# Reading a minibinder's interface with a DUF6527 protein

The target is a DUF6527 family protein from Pseudomonadota, or possibly one domain of it: MLPPRRITIVEADTPPLRLPWRNLVLAREGNEDWAVAFRCPCGCGTRLELMVLQEVKPNWSISIEQGGRPTLSPSIWLKSGCKSHFWLRNGKVIWI

The starting design is a 71-residue minibinder: MFLEEYEEDEEDGSITFRAEILDENGKEVGPPIIIQMPEGKLSKEEKEEAKKIYQEKFLKEVEKVLKALKQ

Predicted starting complex, target first:
């Protein structure tokens, strides 16, 4: 059983080009969260960027649980490519 | 160069921006980039405004990747 995924914060308005294998990166500039980036958990390698900027609706919400474990809402549903559909809850991918 | 794809899901209103990163011969040179607008109930005007903001951010990210590949 793999460990839960973790999220690291970088001081920027965009996520870095190089992403970790399993973990997520949150781009935060001052007190504003901009985007969360990670590789699709299906293994296809697709770079997913989810905008979490609060003044843009609709947006994703991100909460960081104990141990740096992210929760994203709503679910992620890719409409092309691998068409993955999942929740990220407390660092765990829950497939739909 | 890149090939841009835009798709709106008619059932839930979500919008996906997808970029395939291509070399000069039109071949894929890396994994695609996806920025997705999550589902939400918006008026037509609100959706158009959100789409503009999401598209602007999407193109900025694609440009960042393209610049890095030229290095």
């Amino acid at each position: 059983m793999l460990p839960p995924r973790r999220i690291t914060i970088v001081e920027a308005d965009t996520p870095p080009l190089r992403l970790p294998w399993r973990n997520l990166v949150l781009a935060r500039e001052g007190n504003e969260d901009w985007a969360v980036a990670f590789r699709c958990p299906c293994g296809c390698g697709t770079r997913l960027e989810l905008m979490v900027l609060q003044e843009v609706k609709p947006n994703w919400s991100i909460s960081i649980e104990q141990g740096g474990r992210p929760t994203l809402s709503p679910s992620i549903w890719l409409k092309s490519g691998c068409k993955s559909h999942f929740w990220l809850r407390n660092g765990k991918v829950i497939w739909i | 160069m890149f090939l841009e794809e835009y798709e709106e899901d008619e059932e839930d209103g979500s919008i996906t921006f997808r970029a395939e990163i291509l070399d000069e011969n039109g071949k894929e040179v890396g994994p695609p980039i996806i920025i997705q607008m999550p589902e939400g109930k918006l008026s037509k005007e609100e959706k158009e405004e959100a789409k503009k903001i999401y598209q602007e951010k999407f193109l900025k990210e694609v440009e960042k990747v393209l610049k890095a590949l030229k290095q």

The site centres on a target strand running from Arg47 to Met51, flanked by Trp60 and by loops carrying Thr14, Leu17, Pro58 and Lys79. The binder lays its third strand alongside that strand, backbone to backbone. Its helix reaches from the target's Val56 across to Leu17, while its Asp9 and Asp12 form salt bridges with the target's Lys79.

Every structure and outcome here reflects a model's prediction, not a laboratory measurement. Each candidate is a mutation of the best design so far, called the reference, and is judged against it.

## 1. Lys64→His

Under Lys64→His, in the binder's helix, predicted affinity barely moves, and the starting design remains the reference.

The lysine hydrogen-bonds to the target's Thr14 and the backbone of Pro15. Histidine gives up those bonds and simply rests against Thr14, while binder Gln36 settles against target Trp60. Either the lysine's bonds are worth little, as is common near solvent, or the new contacts make up for them.

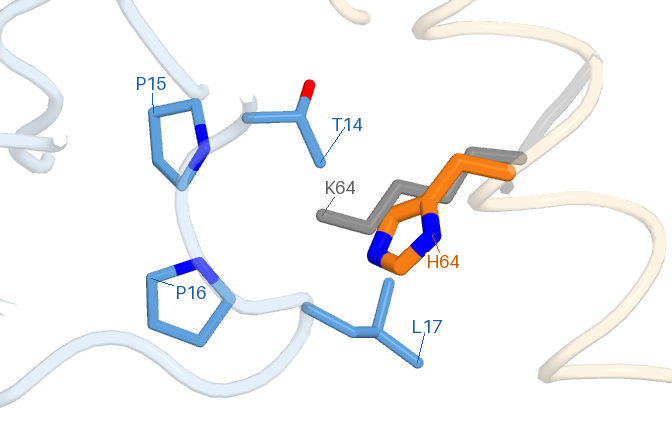
Lys64→His, with the old side chain in gray, the new one in orange, and target Thr14, Pro15, Pro16 and Leu17 in blue. Throughout, dashed lines are the polar contacts of just the one model drawn; the discussion ignores those that don't recur across predictions.

## 2. Ile53→Glu

With Ile53→Glu, also in the helix, the binder is expected to bind less tightly, so isoleucine stays.

Ile53 makes a hydrophobic contact with the target's Val56. The glutamate variant cannot be placed reliably, leaving its contacts unknown. A reasonable inference is that a carboxylate, which is costly to strip of water, makes a poor neighbour for valine.

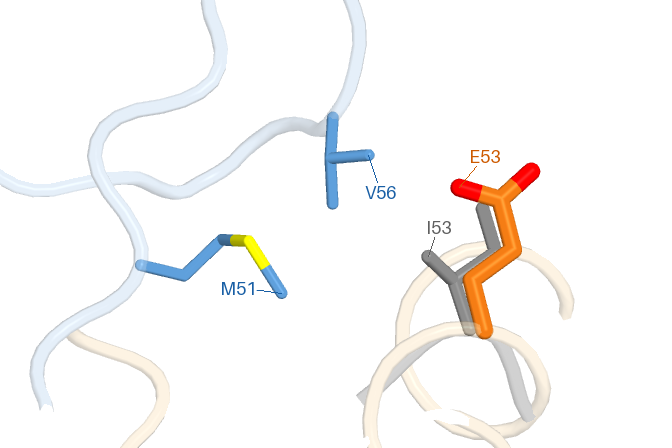
Ile53→Glu beside target Met51 and Val56.

## 3. Tyr54→Phe

Here Tyr54→Phe, at the next helix position, lowers predicted binding and is dropped.

The tyrosine lies against the target's Met51 and Val56 and hydrogen-bonds to the backbone of Pro58. Phenylalanine keeps the ring and lacks only the hydroxyl, which suggests that this bond helps anchor the helix. The variant's position on the target is too uncertain to confirm that reading.

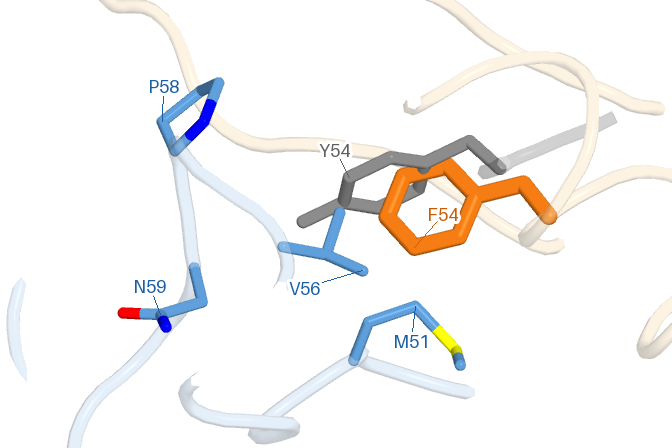
Tyr54→Phe among target Met51, Val56, Pro58 and Asn59.

## 4. Gln36→Leu

For the Gln36→Leu variant, altered in the third strand, computed affinity improves. It becomes the reference.

Glutamine hydrogen-bonds to the backbone of target Trp77, and its own backbone bonds to target Trp60. Leucine loses the former bond, keeps the latter, and nestles among the target's Leu50, Trp60 and Leu78. It also adds a backbone hydrogen bond to target Glu49, extending the strand pairing. Elsewhere, binder Ser14 gains a hydrogen bond to target Lys79. These largely nonpolar surroundings probably suit leucine better than an amide, even one with a bonding partner.

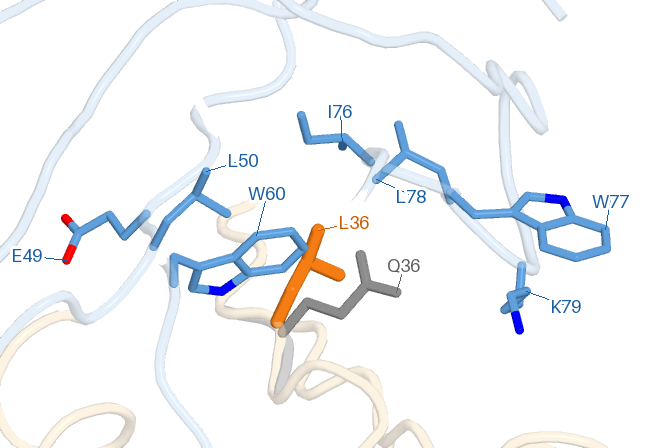
Gln36→Leu with nearby target residues, including Glu49, Leu50, Trp60, Trp77 and Leu78.

## 5. Pro32→Thr

Pro32→Thr, applied to the loop leading into the third strand, yields a tighter binder in the prediction. It joins Leu36 in the reference.

Both residues touch the target's Thr46 and share a backbone hydrogen bond with its Arg47, so the local contacts do not explain the gain. The new contact is elsewhere, between binder Ala68 and target Leu17. Removing proline's ring may let the backbone settle more comfortably.

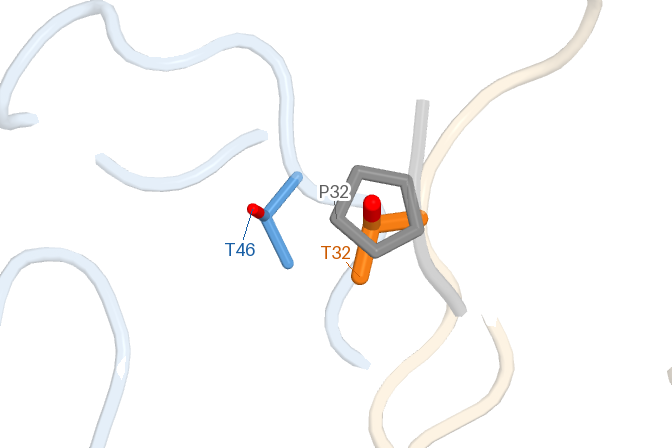
Pro32→Thr next to target Thr46.

## 6. Glu10→Asp

The Glu10→Asp variant, changed in the loop after the first strand, is predicted to bind more weakly than the reference and is set aside.

Glu10 has no lasting contact with the target. The shorter aspartate meets target Lys79 and forms a salt bridge, but binder Asp9 loses its own bridge to that lysine. The new interaction thus replaces an existing one, perhaps with poorer geometry.

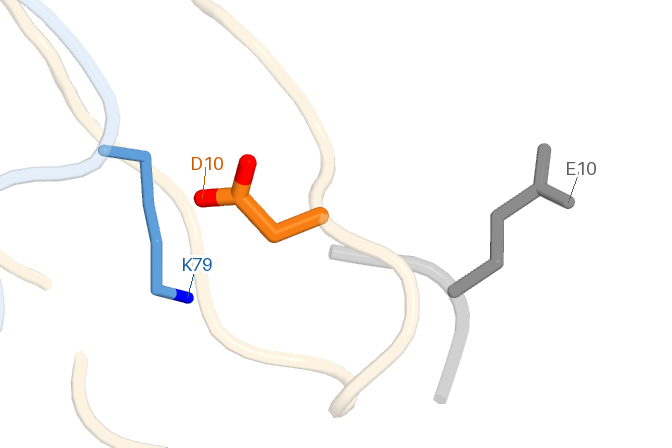
Glu10→Asp near target Lys79, with the old binder laid onto the new pose.

## 7. Ile34→Leu

Under Ile34→Leu, in the third strand, modelled affinity moves downward. The reference keeps its isoleucine.

Either side chain touches the target's Thr46, Leu48 and Leu78, and the backbone bonds to target Arg47 and Glu49 persist. The contacts alone therefore give no reason for the loss. Isoleucine branches close to the backbone and favors strand conformations, so it may support the pairing, or fill this space, better than its isomer.

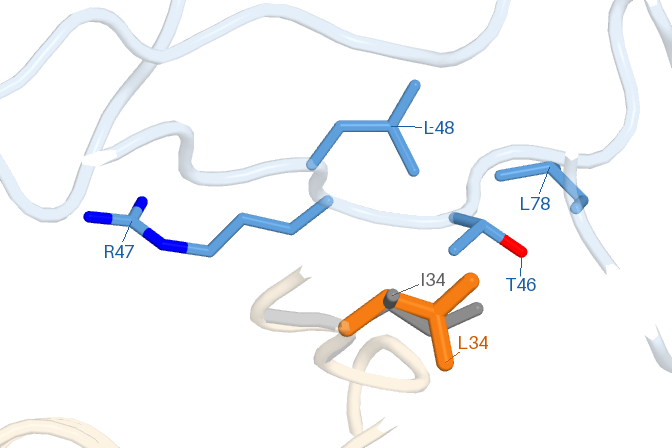
Ile34→Leu against target Thr46, Arg47, Leu48 and Leu78.

## 8. Ile35→Tyr

With Ile35→Tyr, one step along the strand, the binder is expected to hold the target less tightly. The mutation is not kept.

Isoleucine leans on the target's Glu49. Tyrosine does too and also reaches Met51, but binder Thr32 loses touch with target Thr46. The bulky ring might nudge the strand out of its preferred position, offsetting the extra surface it covers.

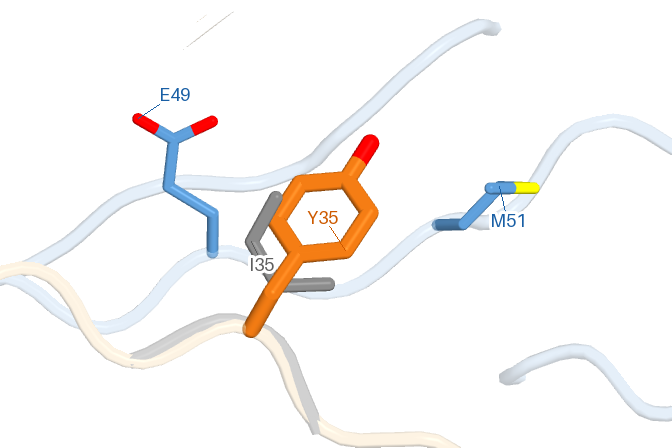
Ile35→Tyr beside target Glu49 and Met51.

## 9. Glu61→Asp

Here Glu61→Asp, in the helix, lowers computed binding, and the reference is unchanged.

Glutamate forms a salt bridge with target Arg47, hydrogen-bonds to Thr14 and lies against Glu49 despite their shared charge. Aspartate retains the bridge and the nearby like charge but loses the hydrogen bond and the packing. Farther along the helix, binder Lys64 lets go of target Pro15, and binder Ala68 leaves target Leu17, although binder Ile33 gains contact with target Arg47. Reach seems to matter as well as charge, and aspartate is also the poorer helix former.

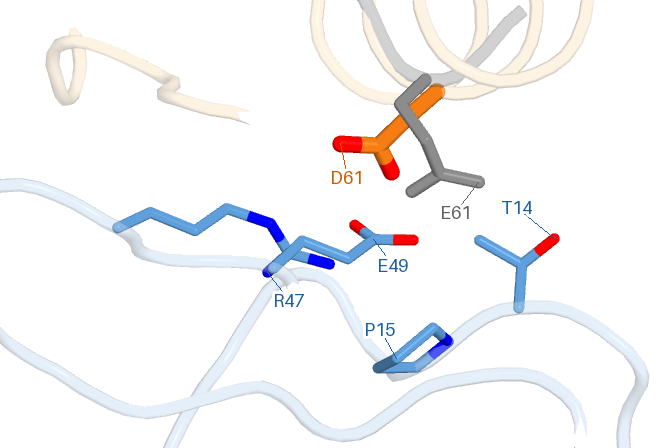
Glu61→Asp among target Thr14, Pro15, Arg47 and Glu49.

## 10. Glu8→Arg

For the Glu8→Arg variant, a charge reversal in the first strand, predicted affinity holds about steady. The reference stays as it is.

Glu8 makes no consistent target contact, whereas arginine hydrogen-bonds to the backbone of target Lys79. Binder Tyr6 gains a bond to target Ser80, and binder Glu10 moves against Lys79, but binder Asp9 loses its salt bridge to that lysine. The gains and the loss appear to cancel.

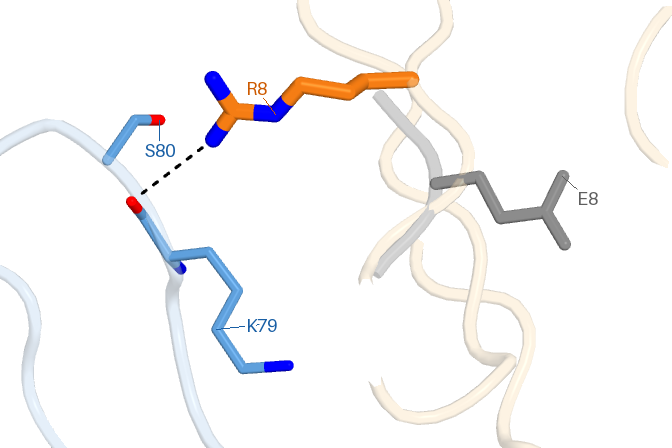
Glu8→Arg near target Lys79 and Ser80.

## 11. Val65→Ala

Val65→Ala, applied to the helix, yields what is modelled as a tighter binder. This candidate is the new reference.

Valine sits against the target's Leu17. Alanine only grazes it, and binder Ala68 loses contact with it too. Meanwhile, binder Lys57 gains a salt bridge to target Glu49. The smaller side chain may allow the helix to shift into a position that favors this charge pair.

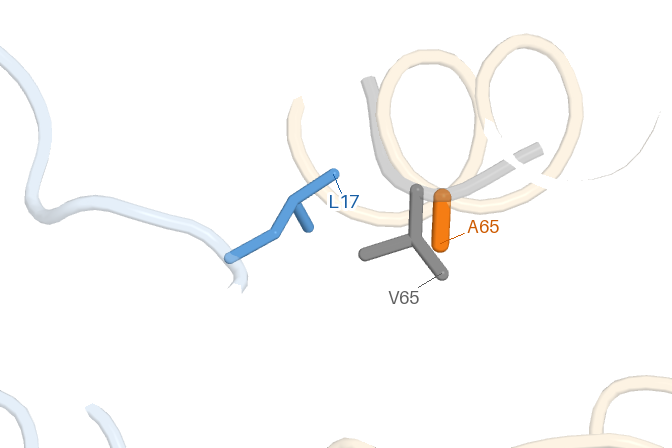
Val65→Ala facing target Leu17.

## 12. Ala68→Tyr

The Ala68→Tyr variant, altered near the helix's end, is expected to bind on par with the reference and is not adopted.

Alanine is by now just within reach of target Leu17. Tyrosine covers both Leu17 and its neighbour Arg18, and binder Ala65 gains contact with Leu17 as binder Lys64 loses it. Extra bulk at this edge of the site seems to rearrange the packing without a net benefit.

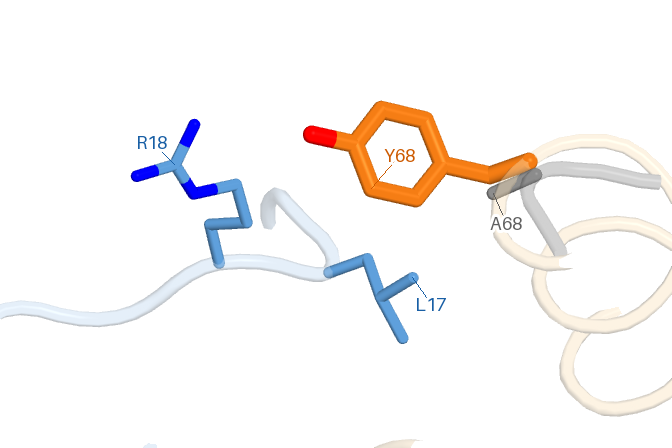
Ala68→Tyr beside target Leu17 and Arg18.

## 13. Glu61→Pro

Under Glu61→Pro, within the helix, predicted affinity falls sharply. Glutamate stays.

No dependable arrangement of the complex emerges, so the explanation rests on chemistry. Proline cannot reproduce glutamate's salt bridge to target Arg47 or its side-chain hydrogen bond to target Thr14. It also lacks the backbone amide hydrogen that a helix relies on, so it probably distorts a segment carrying several other interface residues.

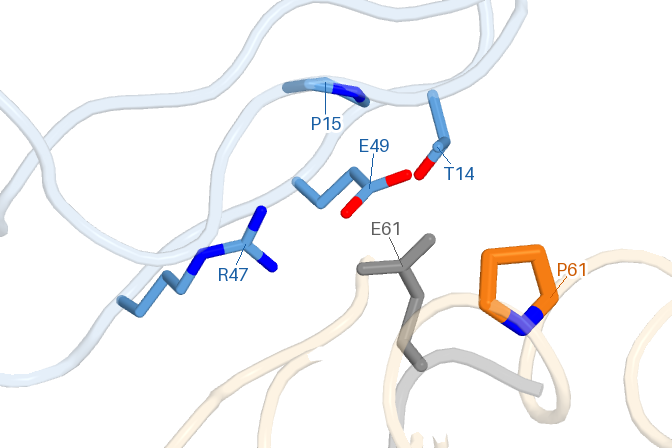
Glu61→Pro near target Thr14, Pro15, Arg47 and Glu49, with the variant laid onto the earlier design's pose.

## 14. Gly40→Asn

With Gly40→Asn, in the loop between the third strand and the helix, the binder is expected to bind more tightly. The mutation is carried into the reference.

Glycine has no stable contact with the target. Asparagine rests against target Pro58, joining binder Met37, Pro38 and Leu42 around that ring. Enclosing the proline more fully plausibly outweighs the contact lost between binder Lys64 and target Leu17.

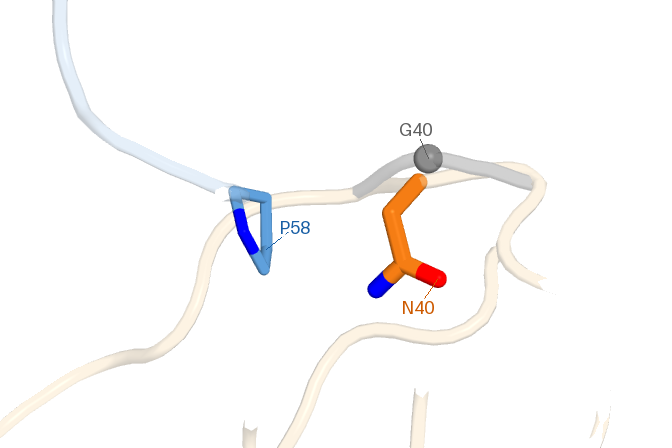
Gly40→Asn next to target Pro58.

## 15. Glu8→Arg

Here Glu8→Arg, now tried in a binder carrying Ala65 and Asn40, lowers predicted binding and is discarded.

The first strand rearranges as before: binder Tyr6 bonds to target Ser80, and binder Glu10 meets target Lys79 while binder Asp9 loses its bridge. This time, however, the arginine replacing the unengaged glutamate merely brushes Lys79 and Ser80, and binder Pro31 loses contact with target Arg47. Without the arginine's hydrogen bond, the trade apparently no longer breaks even. A mutation's effect can depend on the rest of the design.

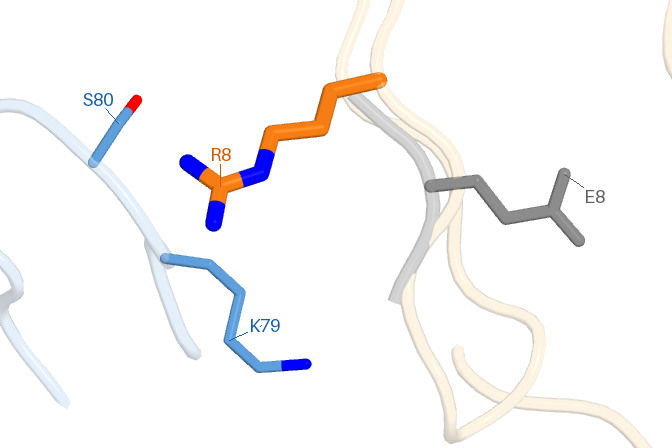
Glu8→Arg alongside target Lys79 and Ser80.

## 16. Ile35→Tyr

For the Ile35→Tyr variant of the current reference, computed affinity declines, and the third strand keeps its isoleucine.

Tyrosine again adds target Met51 to the existing contact with Glu49, and binder Lys64 regains target Leu17. The contacts do not account for the decline. Binder Thr32 keeps its hold this time, so the loss seen in candidate 8 cannot be the general cause. A poorer fit of the ring itself would be consistent with both results.

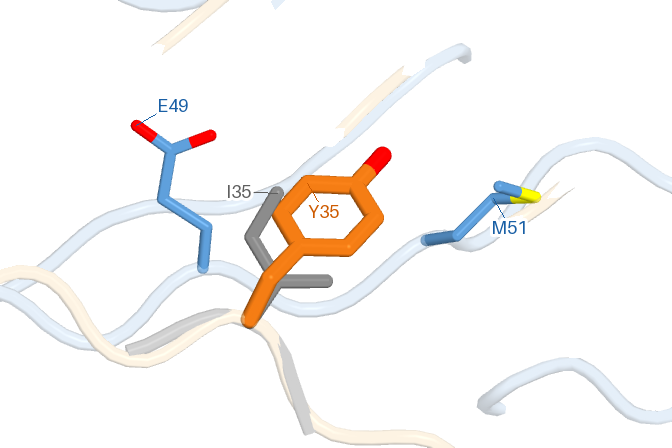
Ile35→Tyr with target Glu49 and Met51.

## What this target wants from a binder

The best design overall is candidate 14, which combines Pro32→Thr, Gln36→Leu, Gly40→Asn and Val65→Ala. It is predicted to bind far better than the start, and its interface is modelled with confidence.

Its sequence is: MFLEEYEEDEEDGSITFRAEILDENGKEVGPTIIILMPENKLSKEEKEEAKKIYQEKFLKEVEKALKALKQ

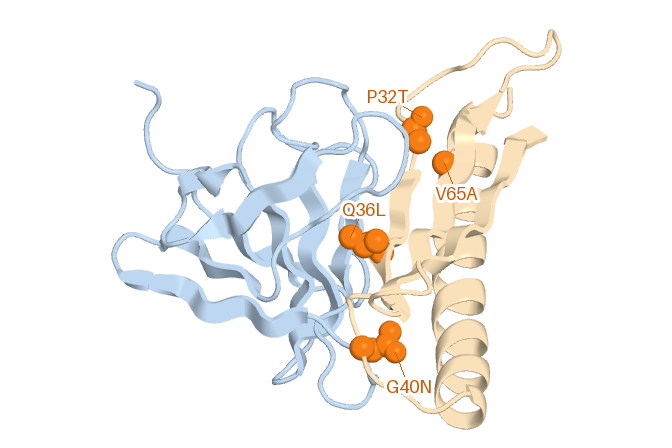
The final complex, with the target in pale blue, the binder in pale orange, and side chains that differ from the start as orange spheres.

The predictions favor a binder whose backbone at positions 32, 34 and 36 pairs with the target's Arg47 and Glu49. Along this stretch, they prefer threonine to proline at 32, isoleucine to the alternatives tried at 34 and 35, and a nonpolar leucine at 36, beside target Trp60. Just beyond it, binder Met37, Pro38, Asn40 and Leu42 surround target Pro58.

On the binder's helix, they favor hydrophobic Ile53 against target Val56, Tyr54 with its hydroxyl available to the Pro58 backbone, and a full-length glutamate at 61 to reach target Thr14 and Arg47. Small Ala65 is preferred to valine, and comes with a salt bridge from binder Lys57 to target Glu49. Binder positions 64 and 68 tolerate the substitutions tried.

The changes to avoid are proline within the helix, an acid at 53 and a bulky ring at 35. Binder Asp9, Asp12 and Ser14 hold target Lys79, and no candidate that breaks the Asp9 bridge is predicted to bind better, whatever contacts it gains in return.